Tuning a small helical binder against ScpB

ScpB is a subunit of the SMC-Scp complex, which helps organize bacterial chromosomes. The version targeted here came from Bacteroidota, and the site was a mostly helical surface with a mix of hydrophobic, polar and charged side chains.

Target sequence: MEQLKSHIEALVFATDQPLTINEIQATVSKIAGVEISKFEIEGHLNDLVRKYSSDEYAFQVVQIAEGYQFLSKNEFTATISEMLKSKLNKRLSTSQLEVLSIIAYKQPISKPEIESIRGVNCDYSIQKLLEKDLIVIKGRSEHVGKPILYNVSNFFMNYFGINSVKDLPKLKDIEQPEENTVGVLSEN

The starting design was a 93-residue minibinder with three helices: MSEEERKRRERNERINQALFFLVLIQPILERREEEVDEDDEEERETLAEFKREAEALQAYAEKEEDLDVEELERRQSRAERALIRMSRAFGDD

In silico complex, binder last:
């Protein structure tokens, strides 16, 4: 198959989830009309990891579990996190952010479950999150009434490219109006 | 897929869930810090509690491969409960 490395690179770029060697093999073998060796595919993936380790690029190819994905390099996490925070602040109410954070942690989760946690109706927040493609319908529960189950969308995950908690801005640095240097150093 | 690979994948999913939660709460914290009424004890106390629990979750999650998933889930649950208490103190939507 001509340009096999470029086909693999394009798949890793286009994917919305870490792409396994098996998934790559299935796709490129179908296009080529013959079975492509997993060892050859792995060789090209290693070449891509090495290529994008260069300082010329702001992004890298990483292996997450058994899949491969393009992500931003860790040194740019603060820049990307600031853009994310700005977009969320512009697009979502505090209530919508709270519902989204509950879904992100508890998924798959139903509306009655979210309302039980929050103690208030969340119809509007769920509607807005669906309209903005921040959550998706996963399916229906087997419980009585068969309520709809929600997950955060793959668009959300792909959009942000953050791969490590260590790369997030420290929460202690967010909106510190305190006079910590005014005799409150041991207030912990 | 081996059992060790399956366990590693599940742990990474839990870490990713904590990561997304920590990202999503940043703008919430910023807004509540700006909104807090200094004369409202409940608003001040629940905001402080949520900030402490979120910081503790972030610090623990930074262990990544060295963390215990059950402890991560417990810290996540504490931070979520603190978030809900704060949300109720600042009013409903």
């Amino acid at each position: 198959m001509e340009q096999l490395k470029s086909h693999i690179e394009a798949l890793v770029f286009a994917t919305d989830q870490p792409l396994t060697i098996n998934e790559i093999q299935a796709t490129v073998s179908k296009i080529a009309g013959v079975e492509i060796s997993k060892f050859e595919i792995e060789g090209h993936l290693n070449d891509l990891v090495r290529k994008y380790s260069s300082d010329e690029y702001a992004f890298q190819v990483v292996q997450i579990a058994e899949g491969y994905q393009f992500l931003s390099k860790n040194e740019f996490t603060a820049t990307i996190s600031e853009m994310l925070k700005s977009k969320l602040n512009k697009r979502l109410s505090t209530s919508q952010l709270e519902v989204l954070s509950i879904i992100a942690y508890k998924q798959p989760i139903s509306k009655p479950e979210i309302e039980s946690i929050r103690g208030v109706n969340c119809d509007y927040s769920i509607q807005k999150l669906l309209e903005k493609d921040l959550i998706v319908i996963k399916g229906r529960s087997e419980h009585v009434g068969k309520p709809i189950l929600y997950n955060v969308s793959n668009f959300f995950m792909n959009y942000f490219g953050i791969n490590s908690v260590k790369d997030l801005p420290k929460l202690k640095d967010i909106e510190q109006p305190e006079e910590n240097t005014v005799g409150v150093l041991s207030e912990n | 897929m081996s059992e060790e690979e399956r366990k590693r994948r599940e742990r990474n999913e839990r870490i990713n869930q904590a990561l997304f939660f920590l990202v999503l709460i940043q703008p919430i914290l910023e807004r509540r810090e700006e909104e807090v009424d200094e004369d409202d004890e409940e608003e001040r106390e629940t905001l402080a509690e949520f900030k402490r629990e979120a910081e503790a979750l972030q610090a623990y999650a930074e262990k990544e491969e060295d963390l215990d998933v059950e402890e991560l889930e417990r810290r996540q649950s504490r931070a979520e409960r603190a978030l809900i208490r704060m949300s109720r103190a600042f009013g409903d939507d």

All structures and changes in binding described here were computed rather than measured, and they may be mistaken. Each mutant was made from, and compared with, the best design so far, called the parent sequence.

The first mutant put aspartate in place of Asn12, in the binder's first helix, and was predicted to bind worse. Neither side chain held a steady contact with the target, so the local contacts did not explain the result. Asn12 stayed.

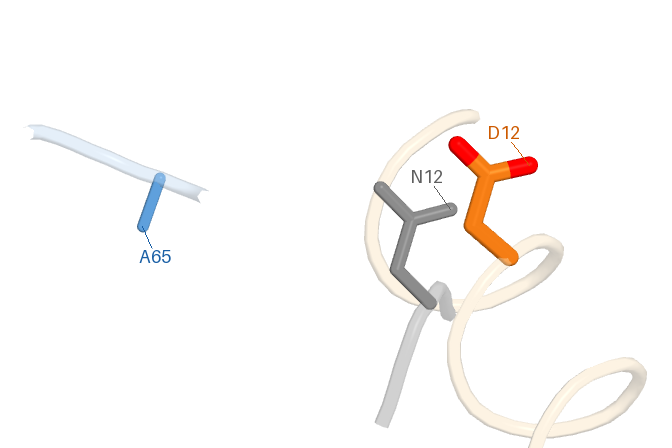
Aspartate in place of Asn12, with the old side chain gray, the new one orange and target Ala65 blue. Each close-up shows one of several predicted models, with close polar atoms joined by dashes; the description keeps to bonds found in a majority of the models.

Next came glycine in place of Asn16, methionine in place of Phe20 and arginine in place of Gly91. Predicted binding was stronger. In the first helix, Phe20 had rested against target Ala104, Phe156 and Met157, while Met20 exchanged Met157 for Phe160, which Gly16 also grazed. Arg91, in a loop, found no steady partner. Flexible methionine may have fitted this hydrophobic patch better than a rigid ring, but its contribution was not isolated. All three mutations entered the parent sequence.

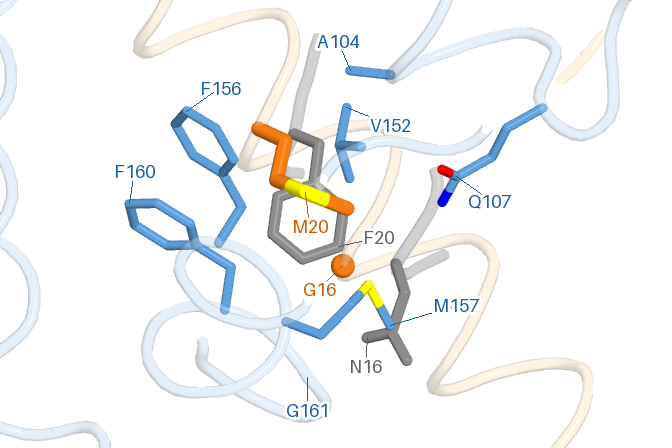
Methionine in place of Phe20 and glycine in place of Asn16, with target Ala104, Phe156, Met157 and Phe160.

Isoleucine in place of Leu29, with proline in place of Glu73, left predicted affinity about the same. Position 29 traded a glancing contact with target Leu171 for one with Ile174. In the third helix, Glu73 had brushed target Tyr105, and Pro73 made a backbone hydrogen bond to it. Neither mutation was kept.

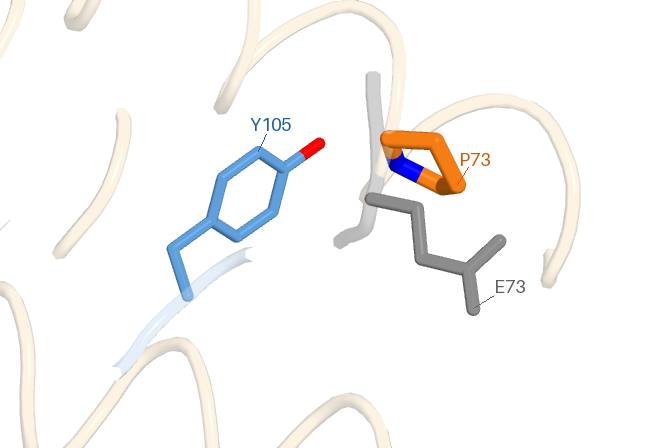
Proline in place of Glu73, beside target Tyr105.

Leucine in place of Ile84, in the third helix, was predicted to be harmful. Both side chains lay against target Ile117 and Arg118, although elsewhere binder Val23 lost touch with target Ser81. Isoleucine branches closer to the backbone, a shape that may have suited this surface better, and it was retained.

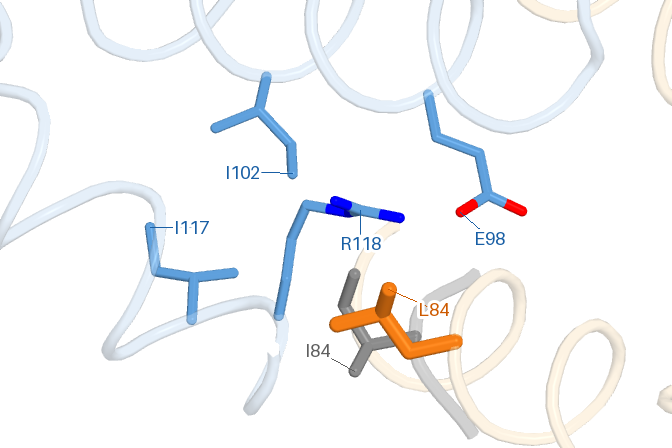
Leucine in place of binder Ile84, with target Glu98, Ile102, Ile117 and Arg118.

A mutant with glycine in place of Met20, valine in place of Ile28 and aspartate in place of Glu62 was predicted to bind far worse. Gly20 only skimmed target Phe160, giving up Ala104 and Phe156. Val28 kept target Leu97 and Glu98 but lost Thr94. In the second helix, the shorter Asp62 lost the packing against target Val165 and Lys166 and the salt bridge to Lys170. The binder also shifted. Emptying the hydrophobic patch was a plausible cause, though any of the mutations could have contributed, and all were dropped.

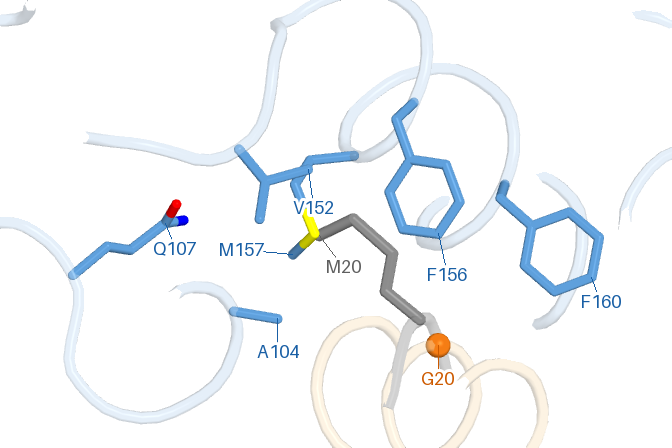
Glycine in place of Met20, with target Ala104, Phe156, Met157 and Phe160.

With glutamate in place of Arg31 and aspartate in place of Glu62, predicted affinity decreased sharply. The binder could no longer be placed reliably on the target. From the first helix, Arg31 had hydrogen bonded to the backbone of target Asn89 and Leu92 and to the side chains of Asn89 and Thr94. Glutamate's charged side chain cannot donate such bonds, which probably mattered, although Asp62 may have shared the blame. The parent sequence stood.

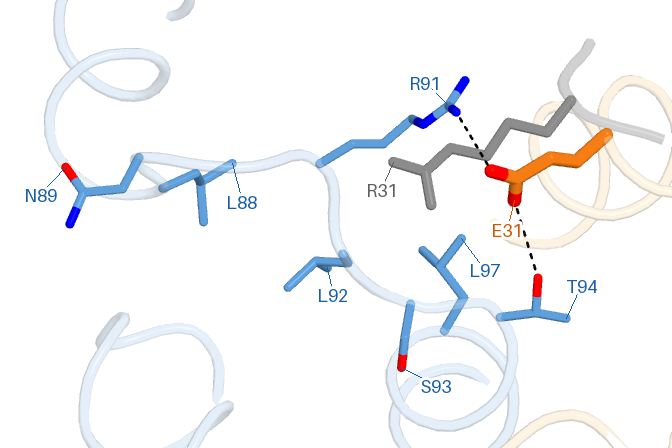
Glutamate in place of Arg31, with target Asn89, Leu92 and Thr94.

Lysine in place of Gln76, in the third helix, was predicted to destabilize the complex greatly. Both residues leaned on target Tyr105, but the binder moved, gaining contacts at target Thr94 while losing some at Phe160, Ser101 and Lys85. The added positive charge may have favored another placement, though the local contacts did not show why. Gln76 remained.

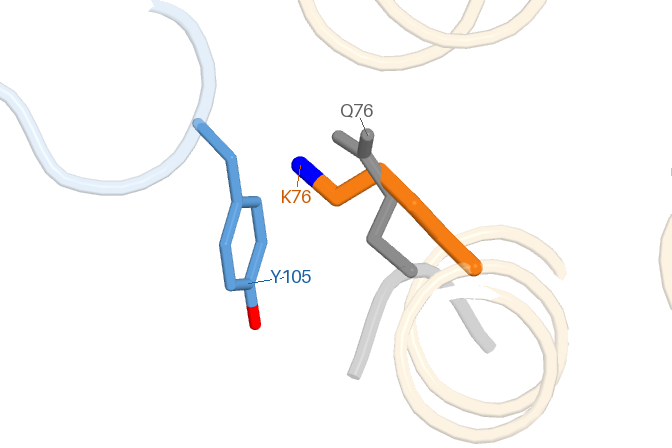
Lysine in place of Gln76, next to target Tyr105.

Predicted binding was weaker with lysine in place of Arg14 and serine in place of Glu64. Arg14 had lightly touched target Tyr105, while Glu64, in a loop, had hydrogen bonded to target Ser164 and rested on Lys166. Neither replacement held a steady contact, perhaps for lack of reach, and the binder shifted. The pair was discarded.

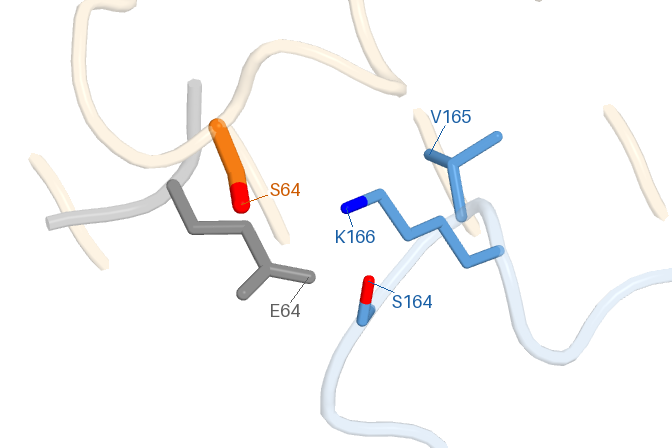
Serine in place of Glu64, with target Ser164, Val165 and Lys166.

Methionine in place of Glu13 was predicted to be harmless, with no clear benefit. Neither residue made a lasting target contact from this spot in the first helix, so the new hydrophobic side chain presumably had nothing to bury itself against. The parent sequence kept glutamate.

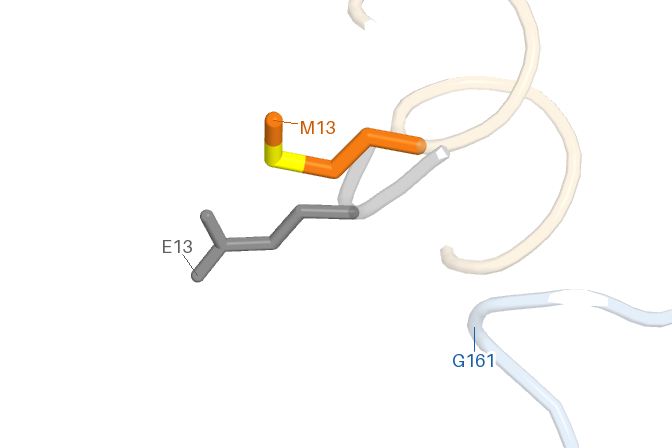
Methionine in place of Glu13, with target Gly161.

Valine in place of Leu22, alanine in place of Val23 and tyrosine in place of Arg88 together made predicted binding much weaker. No dependable arrangement of the complex emerged. In the parent sequence, Leu22 had met target Leu168, and Val23 had nestled against target Ser81, Phe160 and Leu168, whereas Arg88 had only grazed the target around Ile117. Shrinking neighboring hydrophobic residues may have undermined the first helix's packing, but an effect of the tyrosine could not be excluded. None was carried forward.

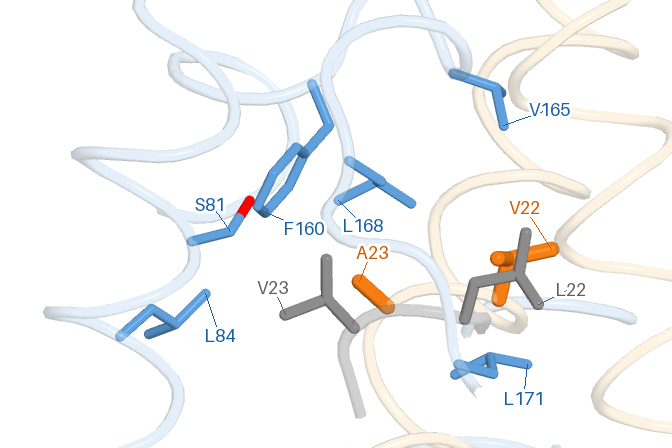
Alanine in place of Val23 and valine in place of Leu22, overlaid on the parent's pose, with target Ser81, Phe160 and Leu168.

The mutant with valine in place of Leu29 was predicted to bind about as well as the parent sequence. It gave up a faint contact with target Leu171, while binder Ile25 picked up that partner. As with the earlier isoleucine, this first-helix position seemed too peripheral to matter much. Leu29 stayed.

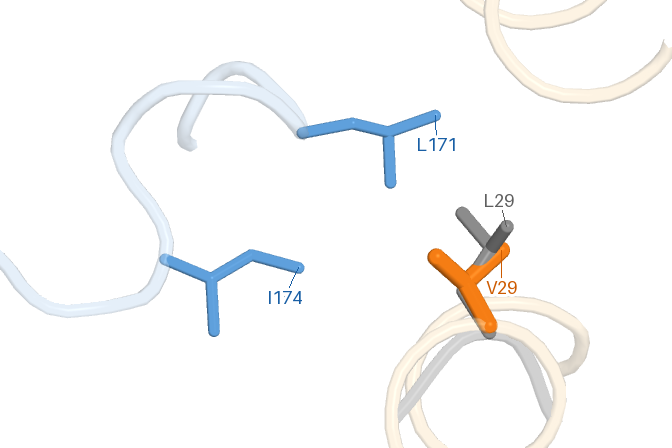
Valine in place of Leu29, with target Leu171 and Ile174.

With arginine in place of Ile15, in the first helix, predicted affinity increased. Ile15 had brushed target Asn163 and Val165, and Arg15 had no steady partner at all. The binder settled differently, however: its Val23 gained target Lys85 and its Arg88 hydrogen bonded to the backbone of target Ile117, while contacts with target Val165 and Leu168 were lost. The benefit was therefore probably indirect, arising from the new placement. This mutant became the parent sequence.

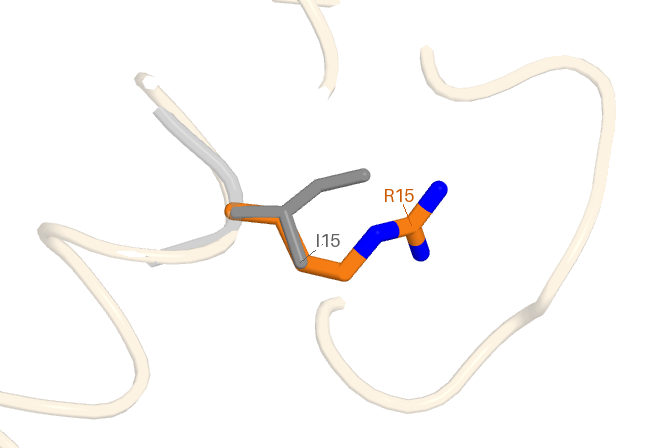
Arginine in place of Ile15, with the old binder overlaid on the new pose.

Isoleucine in place of both Leu24 and Ser87 was predicted to stabilize the complex. Leu24, in the first helix, had touched target Leu100 and Ser101. Ile24 kept both and added target Leu88, Leu97 and Phe156. In the third helix, Ser87's hydrogen bond to target Glu98 gave way to Ile87 packing against the same residue. Broader hydrophobic contact at position 24 was an appealing explanation, but neither mutation was tried alone. Both joined the parent sequence.

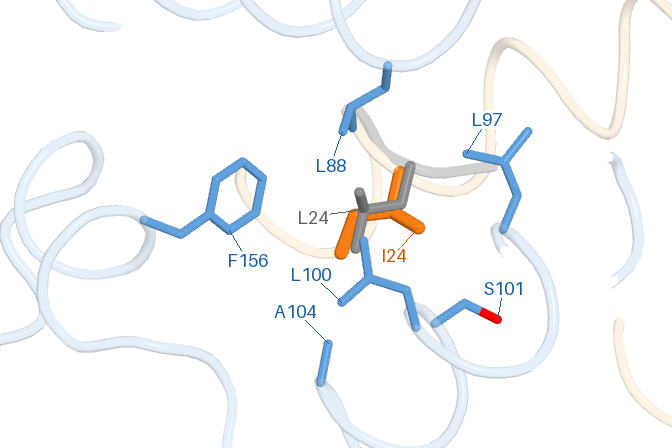
Isoleucine in place of Leu24, among target Leu88, Leu97, Leu100, Ser101 and Phe156.

Leucine in place of Arg88, in the third helix, made little difference to predicted binding. The hydrogen bond to the backbone of target Ile117 disappeared, leaving light contact with Ile117 and Arg118. That bond was apparently dispensable, but with no clear gain, Arg88 was kept.

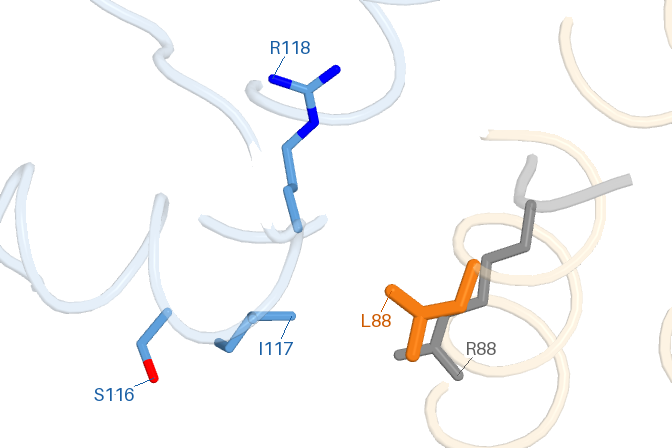
Leucine in place of binder Arg88, with target Ser116, Ile117 and Arg118.

Glutamine in place of Pro27 was predicted to be harmful. Proline had sat against target Asn89, whereas glutamine reached target Lys85 and Leu97. Meanwhile, binder Ile24 lost target Phe156, and binder Glu13 and Gln26 lost target Ile162 and Lys85, respectively. Proline often bends a helix, and here it may have shaped the first helix to follow the target's surface. Pro27 was retained.

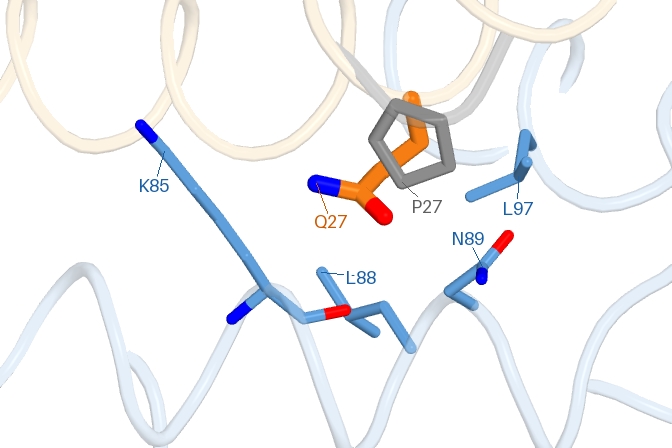
Glutamine in place of Pro27, with target Lys85, Leu88, Asn89 and Leu97.

The best design overall carried Arg15, Gly16, Met20, Ile24, Ile87 and Arg91. It was predicted to bind far better than the starting design, with a confidently modelled interface.

Final sequence: MSEEERKRRERNERRGQALMFLVIIQPILERREEEVDEDDEEERETLAEFKREAEALQAYAEKEEDLDVEELERRQSRAERALIRMIRAFRDD

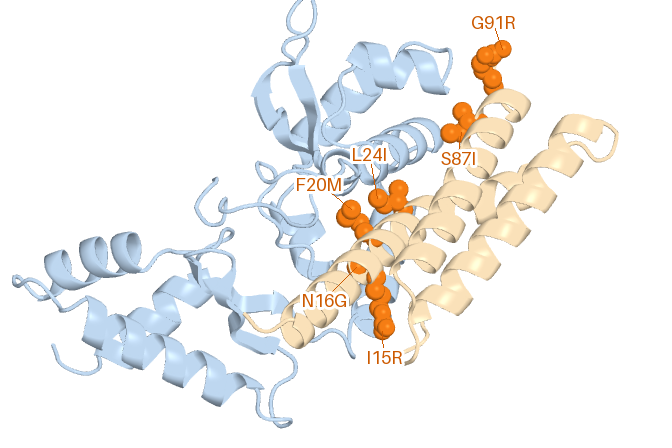
The final complex, with the target pale blue, the binder pale orange and side chains that differ from the start as orange spheres.

For this target, the predictions favored a binder whose first helix presented a well-fitted hydrophobic face. In the final model, flexible Met20 lay among target Ala104, Val152, Phe156, Met157, Phe160 and Ile162. Beside it, branched Val23 met target Leu84 and Phe160, while Ile24 and Ile28 covered the region around target Leu97. Further along, the favored residues were proline at 27, arginine at 31 to donate hydrogen bonds around target Asn89 and Thr94, and an untested arginine at 32 paired with target Glu98. The third helix added support through isoleucines at 84 and 87, against target Ile117 and Glu98.

Binder positions 13, 29 and 88 each tolerated a substitution. The predictions argued against aspartate at 12, glutamine at 27, lysine at 76 and leucine at 84. They also disfavored combinations that shrank the hydrophobic side chains at 20, 22, 23 and 28, shortened the glutamates at 62 or 64, or reversed the charge at 31.